Scientist: The target is a DUF2442 domain-containing protein from a cyanobacterium.

Target sequence: MSILVDLRVKNVIIDDDDLAVEIMNGRTIKAPLACFPRLFNVSKQQLNNWQICGRGYGIHWEEIDEDISVEGLLRGAISPDYKKQ

Starting minibinder: PSKAEIEARLDEIEAQAKKGKRGPLLALVEVADELGLEGIAKEILKDIQSASDKKKIQLKYVSELREELAKQ

A model of the two together, with the target as the first chain:
């Protein structure tokens, strides 16, 4: 699934306002936590309790029941529907 | 894993989906990959952040993967 372009999650870094997802290909995708209401409305301790899932292509928060995929982050970060341009 | 093990995994995923859990989509990616169904795995990954009715789409993928498993 990832031989030519390695889009697997390497690490997740969360600060007060942002989710930063490091990818195995060297890129980092940063998104505001406000874009993910379930992530925005919980404690930092709960946010840090994530797991890499989906063969490396997704992130799961069991306590929050929320999931994010790298594909979705890439597409959502450029989606015109997220923020009116 | 055996056919029986994959079927049991799909049963567990279906139960979680019926409870309204969102985690089944990532679990279904793993099942699709296990069955060699990369196209389905990629479709599921797209749906994680775009699908509005996750319960319905999770149950759709469970049904699709049961059908594919039966062919093997």
């Amino acid at each position: 699934m990832s031989i030519l372009v390695d889009l697997r999650v390497k690490n997740v870094i969360i600060d007060d306002d942002d989710l930063a997802v490091e990818i195995m290909n060297g890129r980092t995708i940063k998104a505001p936590l406000a874009c993910f209401p379930r992530l925005f409305n919980v404690s930092k301790q709960q946010l840090n309790n994530w797991q890499i899932c989906g063969r490396g292509y997704g992130i799961h928060w069991e306590e929050i029941d929320e999931d994010i995929s790298v594909e979705g982050l890439l597409r959502g970060a450029i989606s015109p529907d997220y923020k009116k341009q | 894993p055996s056919k029986a093990e994959i079927e049991a995994r799909l049963d567990e995923i279906e139960a979680q989906a019926k409870k309204g859990k969102r985690g089944p989509l990532l679990a279904l990616v793993e099942v699709a990959d296990e069955l060699g169904l990369e196209g389905i795995a990629k479709e599921i990954l797209k749906d994680i952040q775009s699908a509005s009715d996750k319960k319905k789409i999770q149950l759709k993928y469970v049904s699709e993967l049961r059908e594919e498993l039966a062919k093997q």

Colleague: Every structure and effect on binding here is a model's prediction, presumably a sensible guess but not a measurement.

Scientist: What does L45→I, in the binder's third helix, do?

Colleague: Computed binding goes down sharply. Leucine rests against target Y57, and its backbone hydrogen-bonds to target S69. Isoleucine keeps Y57 and reaches target E71 but loses that bond, perhaps because branching near the backbone shifts the fit.

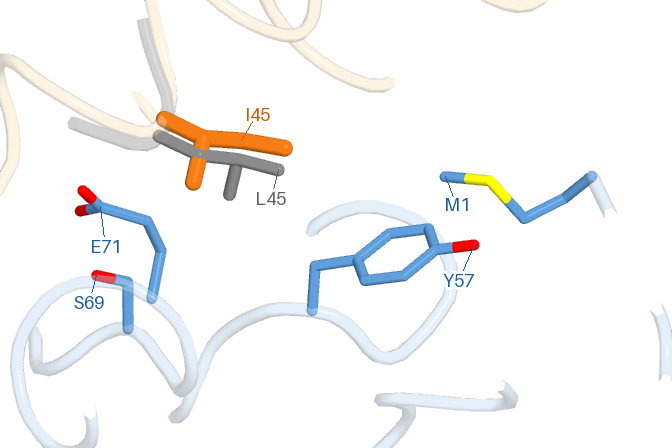
L45→I, with the old side chain in gray, the new one in orange, and target residues including Y57, S69 and E71 in blue. Dashes in these pictures mark polar contacts in a single prediction; a bond that most other predictions lack is treated as absent in the text.

Scientist: And I48→R, a turn further along?

Colleague: That mutant comes out far behind in the prediction. Isoleucine lies against the target strand at D67, I68 and S69. Arginine gives no reliable pose, so I can only infer that a long, charged side chain fits poorly there.

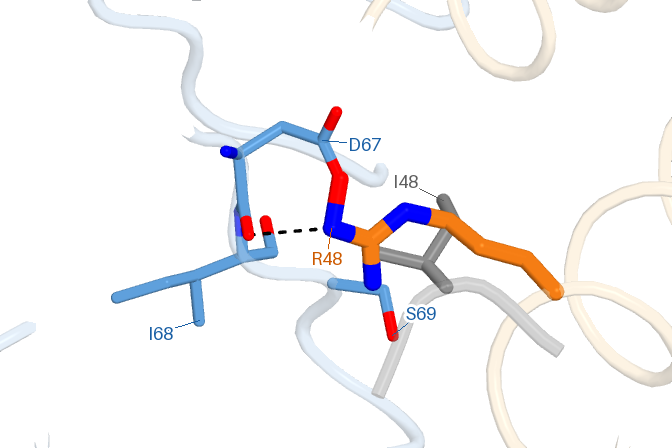
I48→R, with target D67, I68 and S69.

Scientist: What about its neighbor, Q49→N?

Colleague: It is predicted to diminish binding. Both amides touch target I68 and G72 and hydrogen-bond to the backbone of target S69. Asparagine is shorter, but the contacts don't explain the drop.

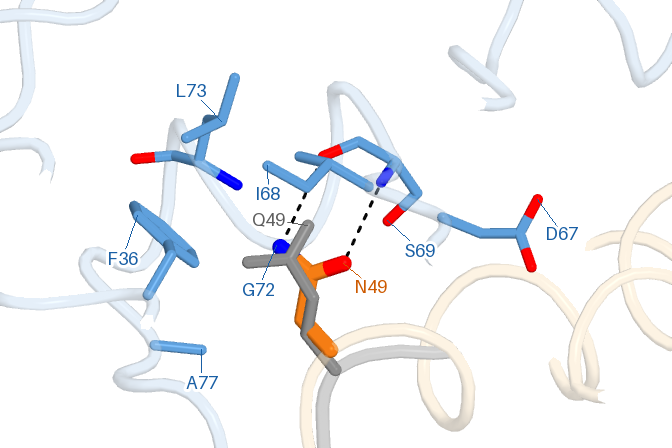
Q49→N, with target residues including I68, S69 and G72.

Scientist: How does an aromatic substitution, I48→Y, fare?

Colleague: Computed binding goes far down, and no dependable pose replaces isoleucine's packing along target D67 to S69. Since arginine also fares badly, the site may lack room for larger, more polar side chains.

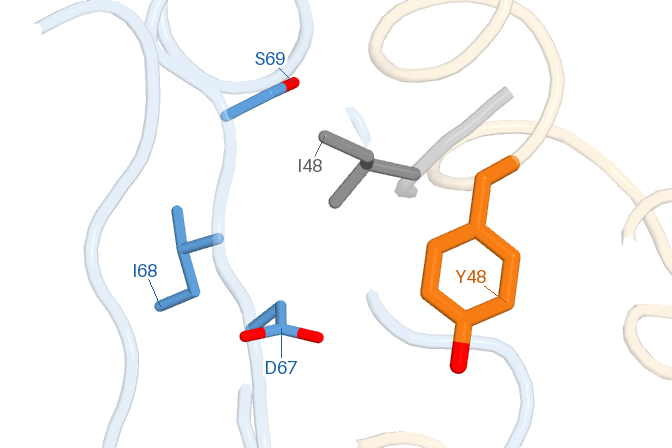
I48→Y, with target D67, I68 and S69.

Scientist: In the binder's second helix, what happens with E30→I?

Colleague: It is predicted to diminish binding greatly. Glutamate sits against target G54 and R55, hydrogen-bonding to the G54 backbone through its side chain and to R55 through its own backbone. The mutant's placement is uncertain, but isoleucine cannot supply that side-chain bond.

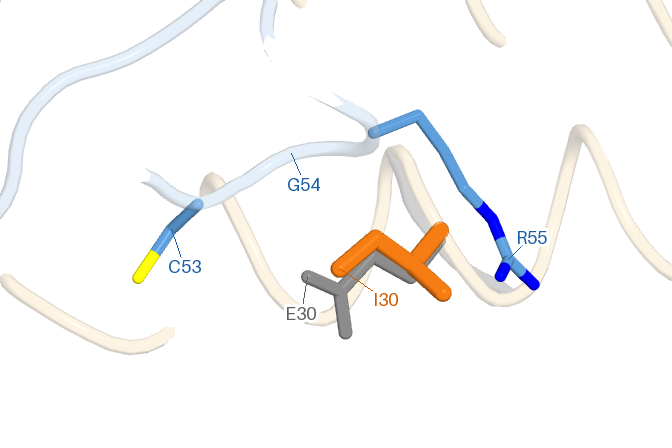
E30→I, overlaid on the earlier design's pose, with target C53, G54 and R55.

Scientist: And L26→H in the same helix?

Colleague: It falls far behind in the prediction. Leucine nestles among target C53, G54, G58, H60 and D67, while histidine keeps only C53. Binder E30 also loses its hydrogen bonds, suggesting that the leucine helps seat this whole stretch of helix.

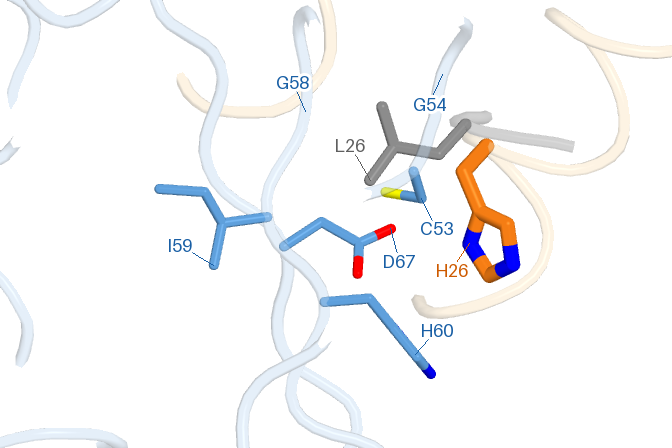
L26→H, with target residues including C53, G54, G58, H60 and D67.

Scientist: What does G23→S do in the preceding loop?

Colleague: Computed binding goes down. Glycine only grazes target H60, D65 and D67. Serine's backbone bonds to D65, and binder K21 gains a salt bridge with target E62, but binder L26 loses touch with H60. The loop may need glycine's flexibility to sit well.

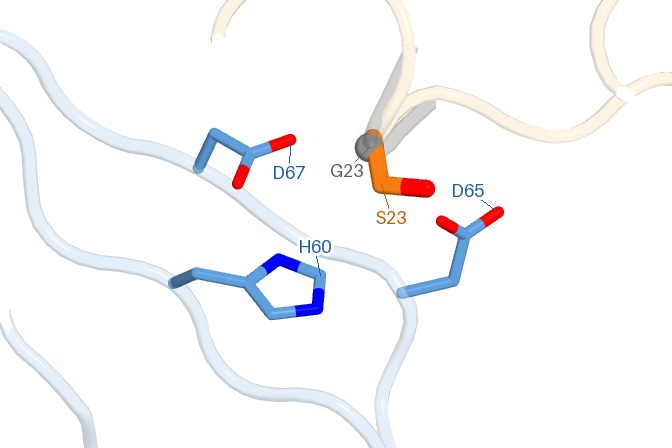
G23→S, with target H60, D65 and D67.

Scientist: Back in the third helix, how about K46→I?

Colleague: That substitution is predicted to diminish binding. Lysine lies against target E71, with its backbone bonded to target R75. Isoleucine touches both but loses the bond. Binder K42 now meets E71 but also approaches the like-charged R75, and binder L26 leaves target H60. Any of these could contribute.

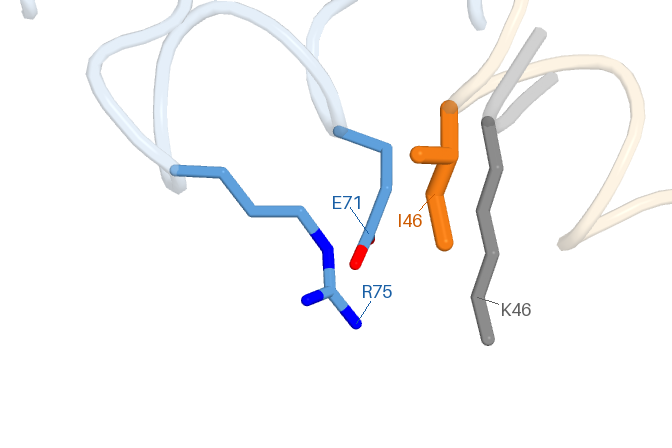
K46→I, with target E71 and R75.

Scientist: What if the second helix takes L26→F?

Colleague: Computed binding goes down steeply. Phenylalanine keeps leucine's partners, yet binder R22 loses its contact with target R38 and its backbone bond to target D65, and binder E30 loses its bond to target G54. The larger ring probably nudges its neighbors out of position.

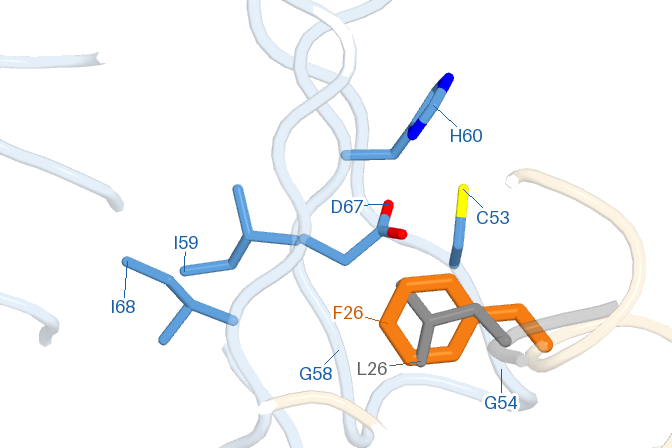
L26→F, with target residues including C53, G54, G58, H60 and D67.

Scientist: And E30→L, one turn on?

Colleague: It comes out far behind in the prediction, with no trustworthy pose. Leucine suits helices better than isoleucine does, so their shared problem is plausibly the loss of glutamate's polar interactions at target G54 and R55.

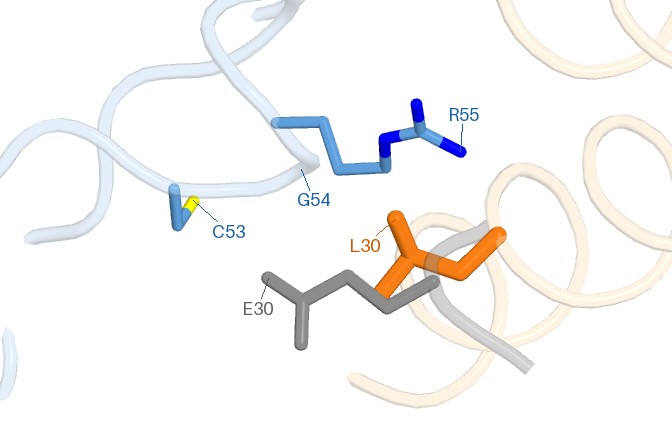
E30→L, with target C53, G54 and R55.

Scientist: What does Q49→D do in the third helix?

Colleague: It is predicted to diminish binding severely. Aspartate still bonds to target S69 and touches G72, but it gives up target I68 and puts a negative charge near target E71. Binder L45 and K46 lose their backbone bonds too. Shorter reach and repulsion may together unsettle the helix.

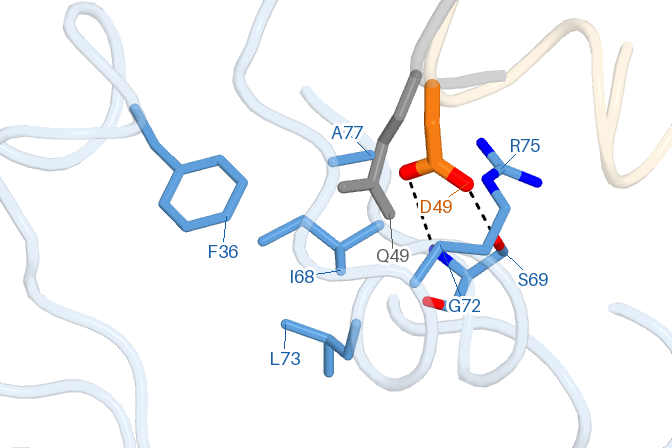
Q49→D, with target residues including I68, S69 and G72.

Scientist: How about E34→D, in the second helix?

Colleague: Computed binding goes up, and this mutant replaces the starting sequence as the working design. Both acids form a salt bridge with target R55, so the contacts don't account for the gain. The shorter side chain might sacrifice less freedom in making that bridge.

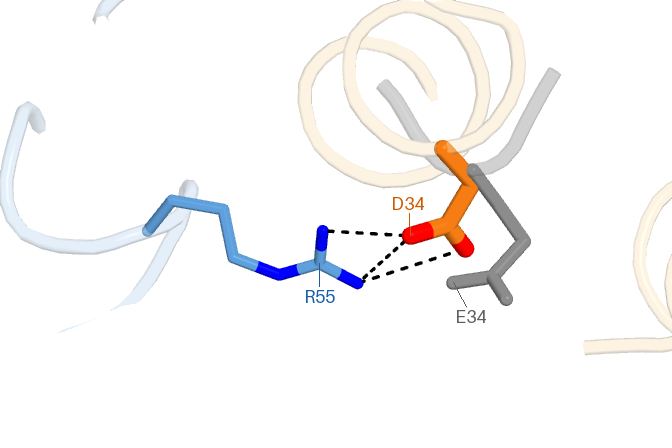
E34→D, with target R55.

Scientist: On that background, what does Q49→R do?

Colleague: It lands far behind in the prediction. In the working design, glutamine touches target I68 and G72 and hydrogen-bonds to S69 and the A77 backbone. Arginine trades all that for contact with target F36. Elsewhere, binder G23 and E30 gain interactions while R22 and K46 lose some. Glutamine's length and neutral amide seem well matched to this spot.

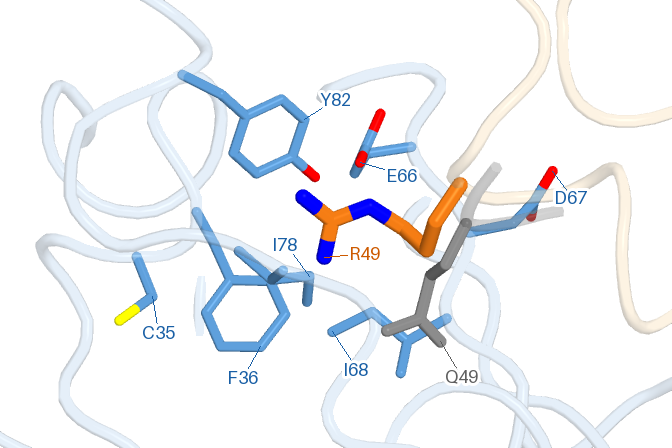
Q49→R, with target residues including F36 and I68.

Scientist: And L45→H, also in the third helix?

Colleague: Computed binding goes down a long way. Leucine fits against target Y57 and S69, with its backbone bonded to S69, whereas the histidine mutant cannot be placed with confidence. Taken with the isoleucine result, this suggests that leucine's shape matters along with its hydrophobicity.

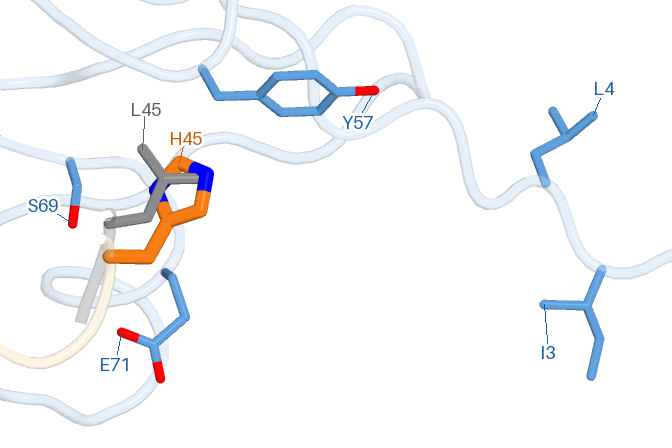
L45→H, with target residues including Y57, S69 and E71.

Scientist: What about A41→K, a turn earlier?

Colleague: Predicted binding is essentially unchanged, so the working design keeps alanine. Alanine just brushes target I3, while lysine reaches target Y57, with no evident benefit.

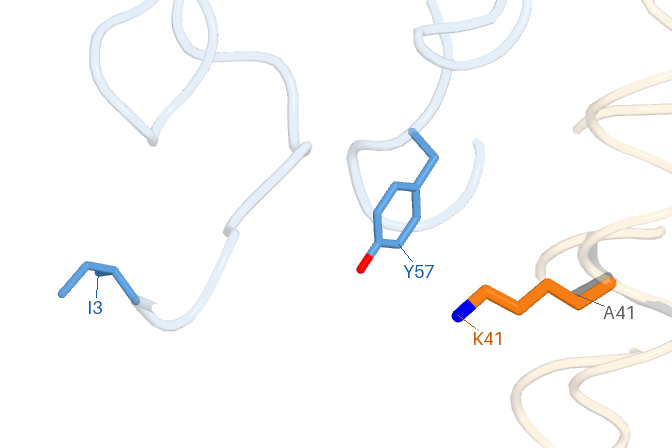
A41→K, with target I3 and Y57.

Scientist: How does K46→H fare in that helix?

Colleague: It is predicted to boost binding, and it joins D34 in the working design. Histidine keeps lysine's contact with target E71 and its backbone bond to target R75, and now lies against and hydrogen-bonds to both. Its ring can donate and accept hydrogen bonds, which may suit this acid and base pair enough to outweigh a lost bond from binder Q49 to target S69.

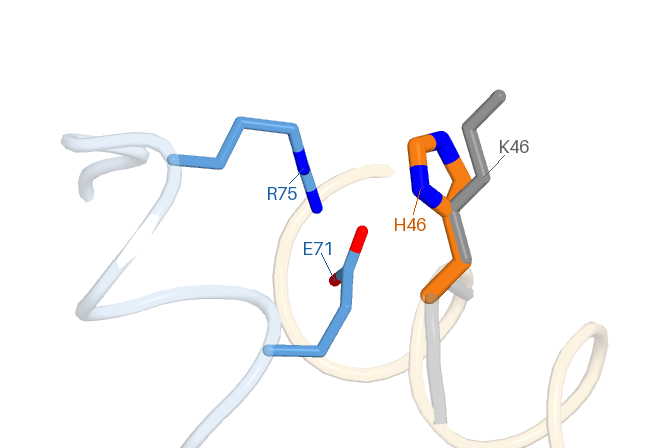
K46→H, with target E71 and R75.

Scientist: And S52→E, in the loop that follows?

Colleague: It comes out about level in the prediction and is not kept. Either residue only skims target P80, so the added charge seems to have little to act on.

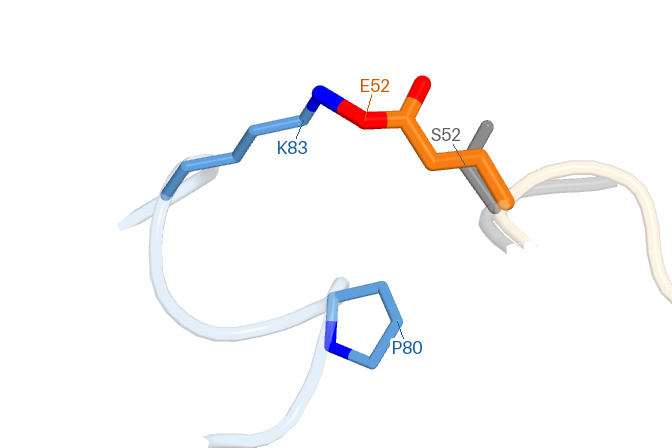
S52→E, with target P80 and K83.

Scientist: What does P24→Q do, in the loop before the second helix?

Colleague: That mutant comes out ahead in the prediction and becomes the working design. Proline has no consistent target contact, and glutamine only grazes target D67. However, binder K21 gains a salt bridge with target E62, and the backbone of binder G23 bonds to target H60. Removing the rigid proline may let the loop settle, even though binder R9 ends up near the like-charged target R55.

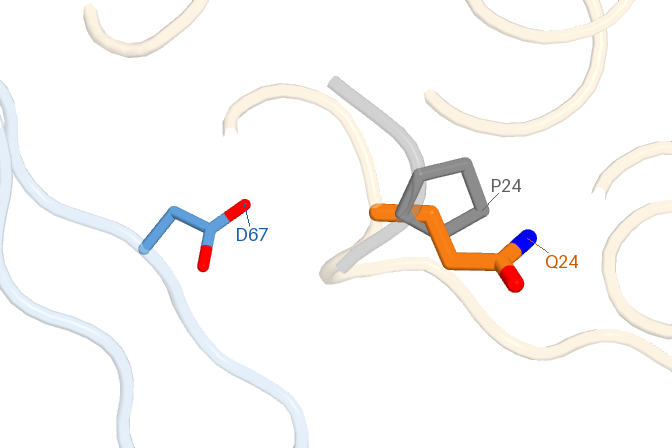
P24→Q, with target D67.

Scientist: And R22→Y in the same loop?

Colleague: Computed binding goes down. Tyrosine keeps the contact with target R38 and the backbone bond to target D65, but loses arginine's salt bridges with target E66 and D81. The new interactions of binder K21 and G23 vanish too. Those losses apparently outweigh relief from like charges near target R38 and R55.

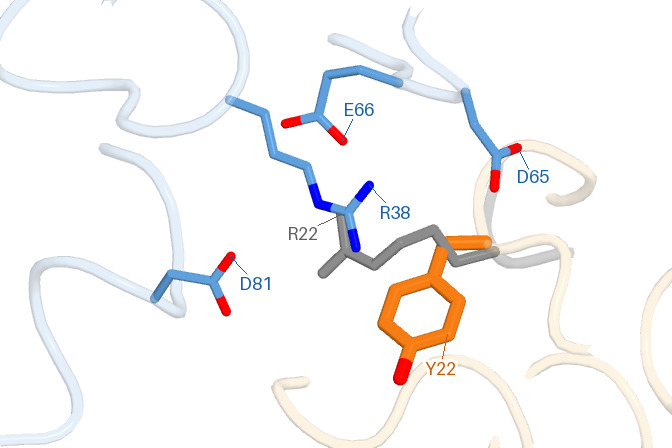
R22→Y, with target R38, D65, E66 and D81.

Scientist: Which design is best overall?

Colleague: The one carrying P24→Q + E34→D + K46→H. It comes out far ahead of the start in the prediction, with a confidently modelled interface.

Final sequence: PSKAEIEARLDEIEAQAKKGKRGQLLALVEVADDLGLEGIAKEILHDIQSASDKKKIQLKYVSELREELAKQ

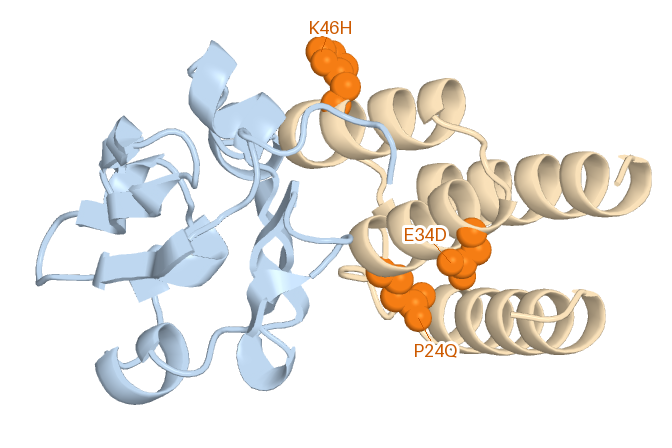
The final complex, with the target in pale blue, the binder in pale orange, and the side chains from P24→Q + E34→D + K46→H as orange spheres.

Scientist: So what does this target want from a binder?

Colleague: The predictions favor closely fitting aliphatic side chains at the center: binder L26 among target C53, G54, G58 and H60, binder L45 against target Y57, and binder I48 along target D67 to S69.

Around them, they favor specific polar partners. Binder E30 bonds to the target G54 backbone, and binder D33 and D34 pair with target R55. Binder Q49 bonds to target S69 and A77, binder H46 bridges target E71 and R75, and binder R22 reaches target E66 and D81. The binder's loop does better with glycine than serine at 23, and with glutamine than proline at 24.

They disfavor histidine or phenylalanine at binder position 26, isoleucine or histidine at 45, large polar residues at 48, and hydrophobic replacements at 30 or 46. They also argue against shortening or charging 49, or swapping the arginine at 22 for tyrosine.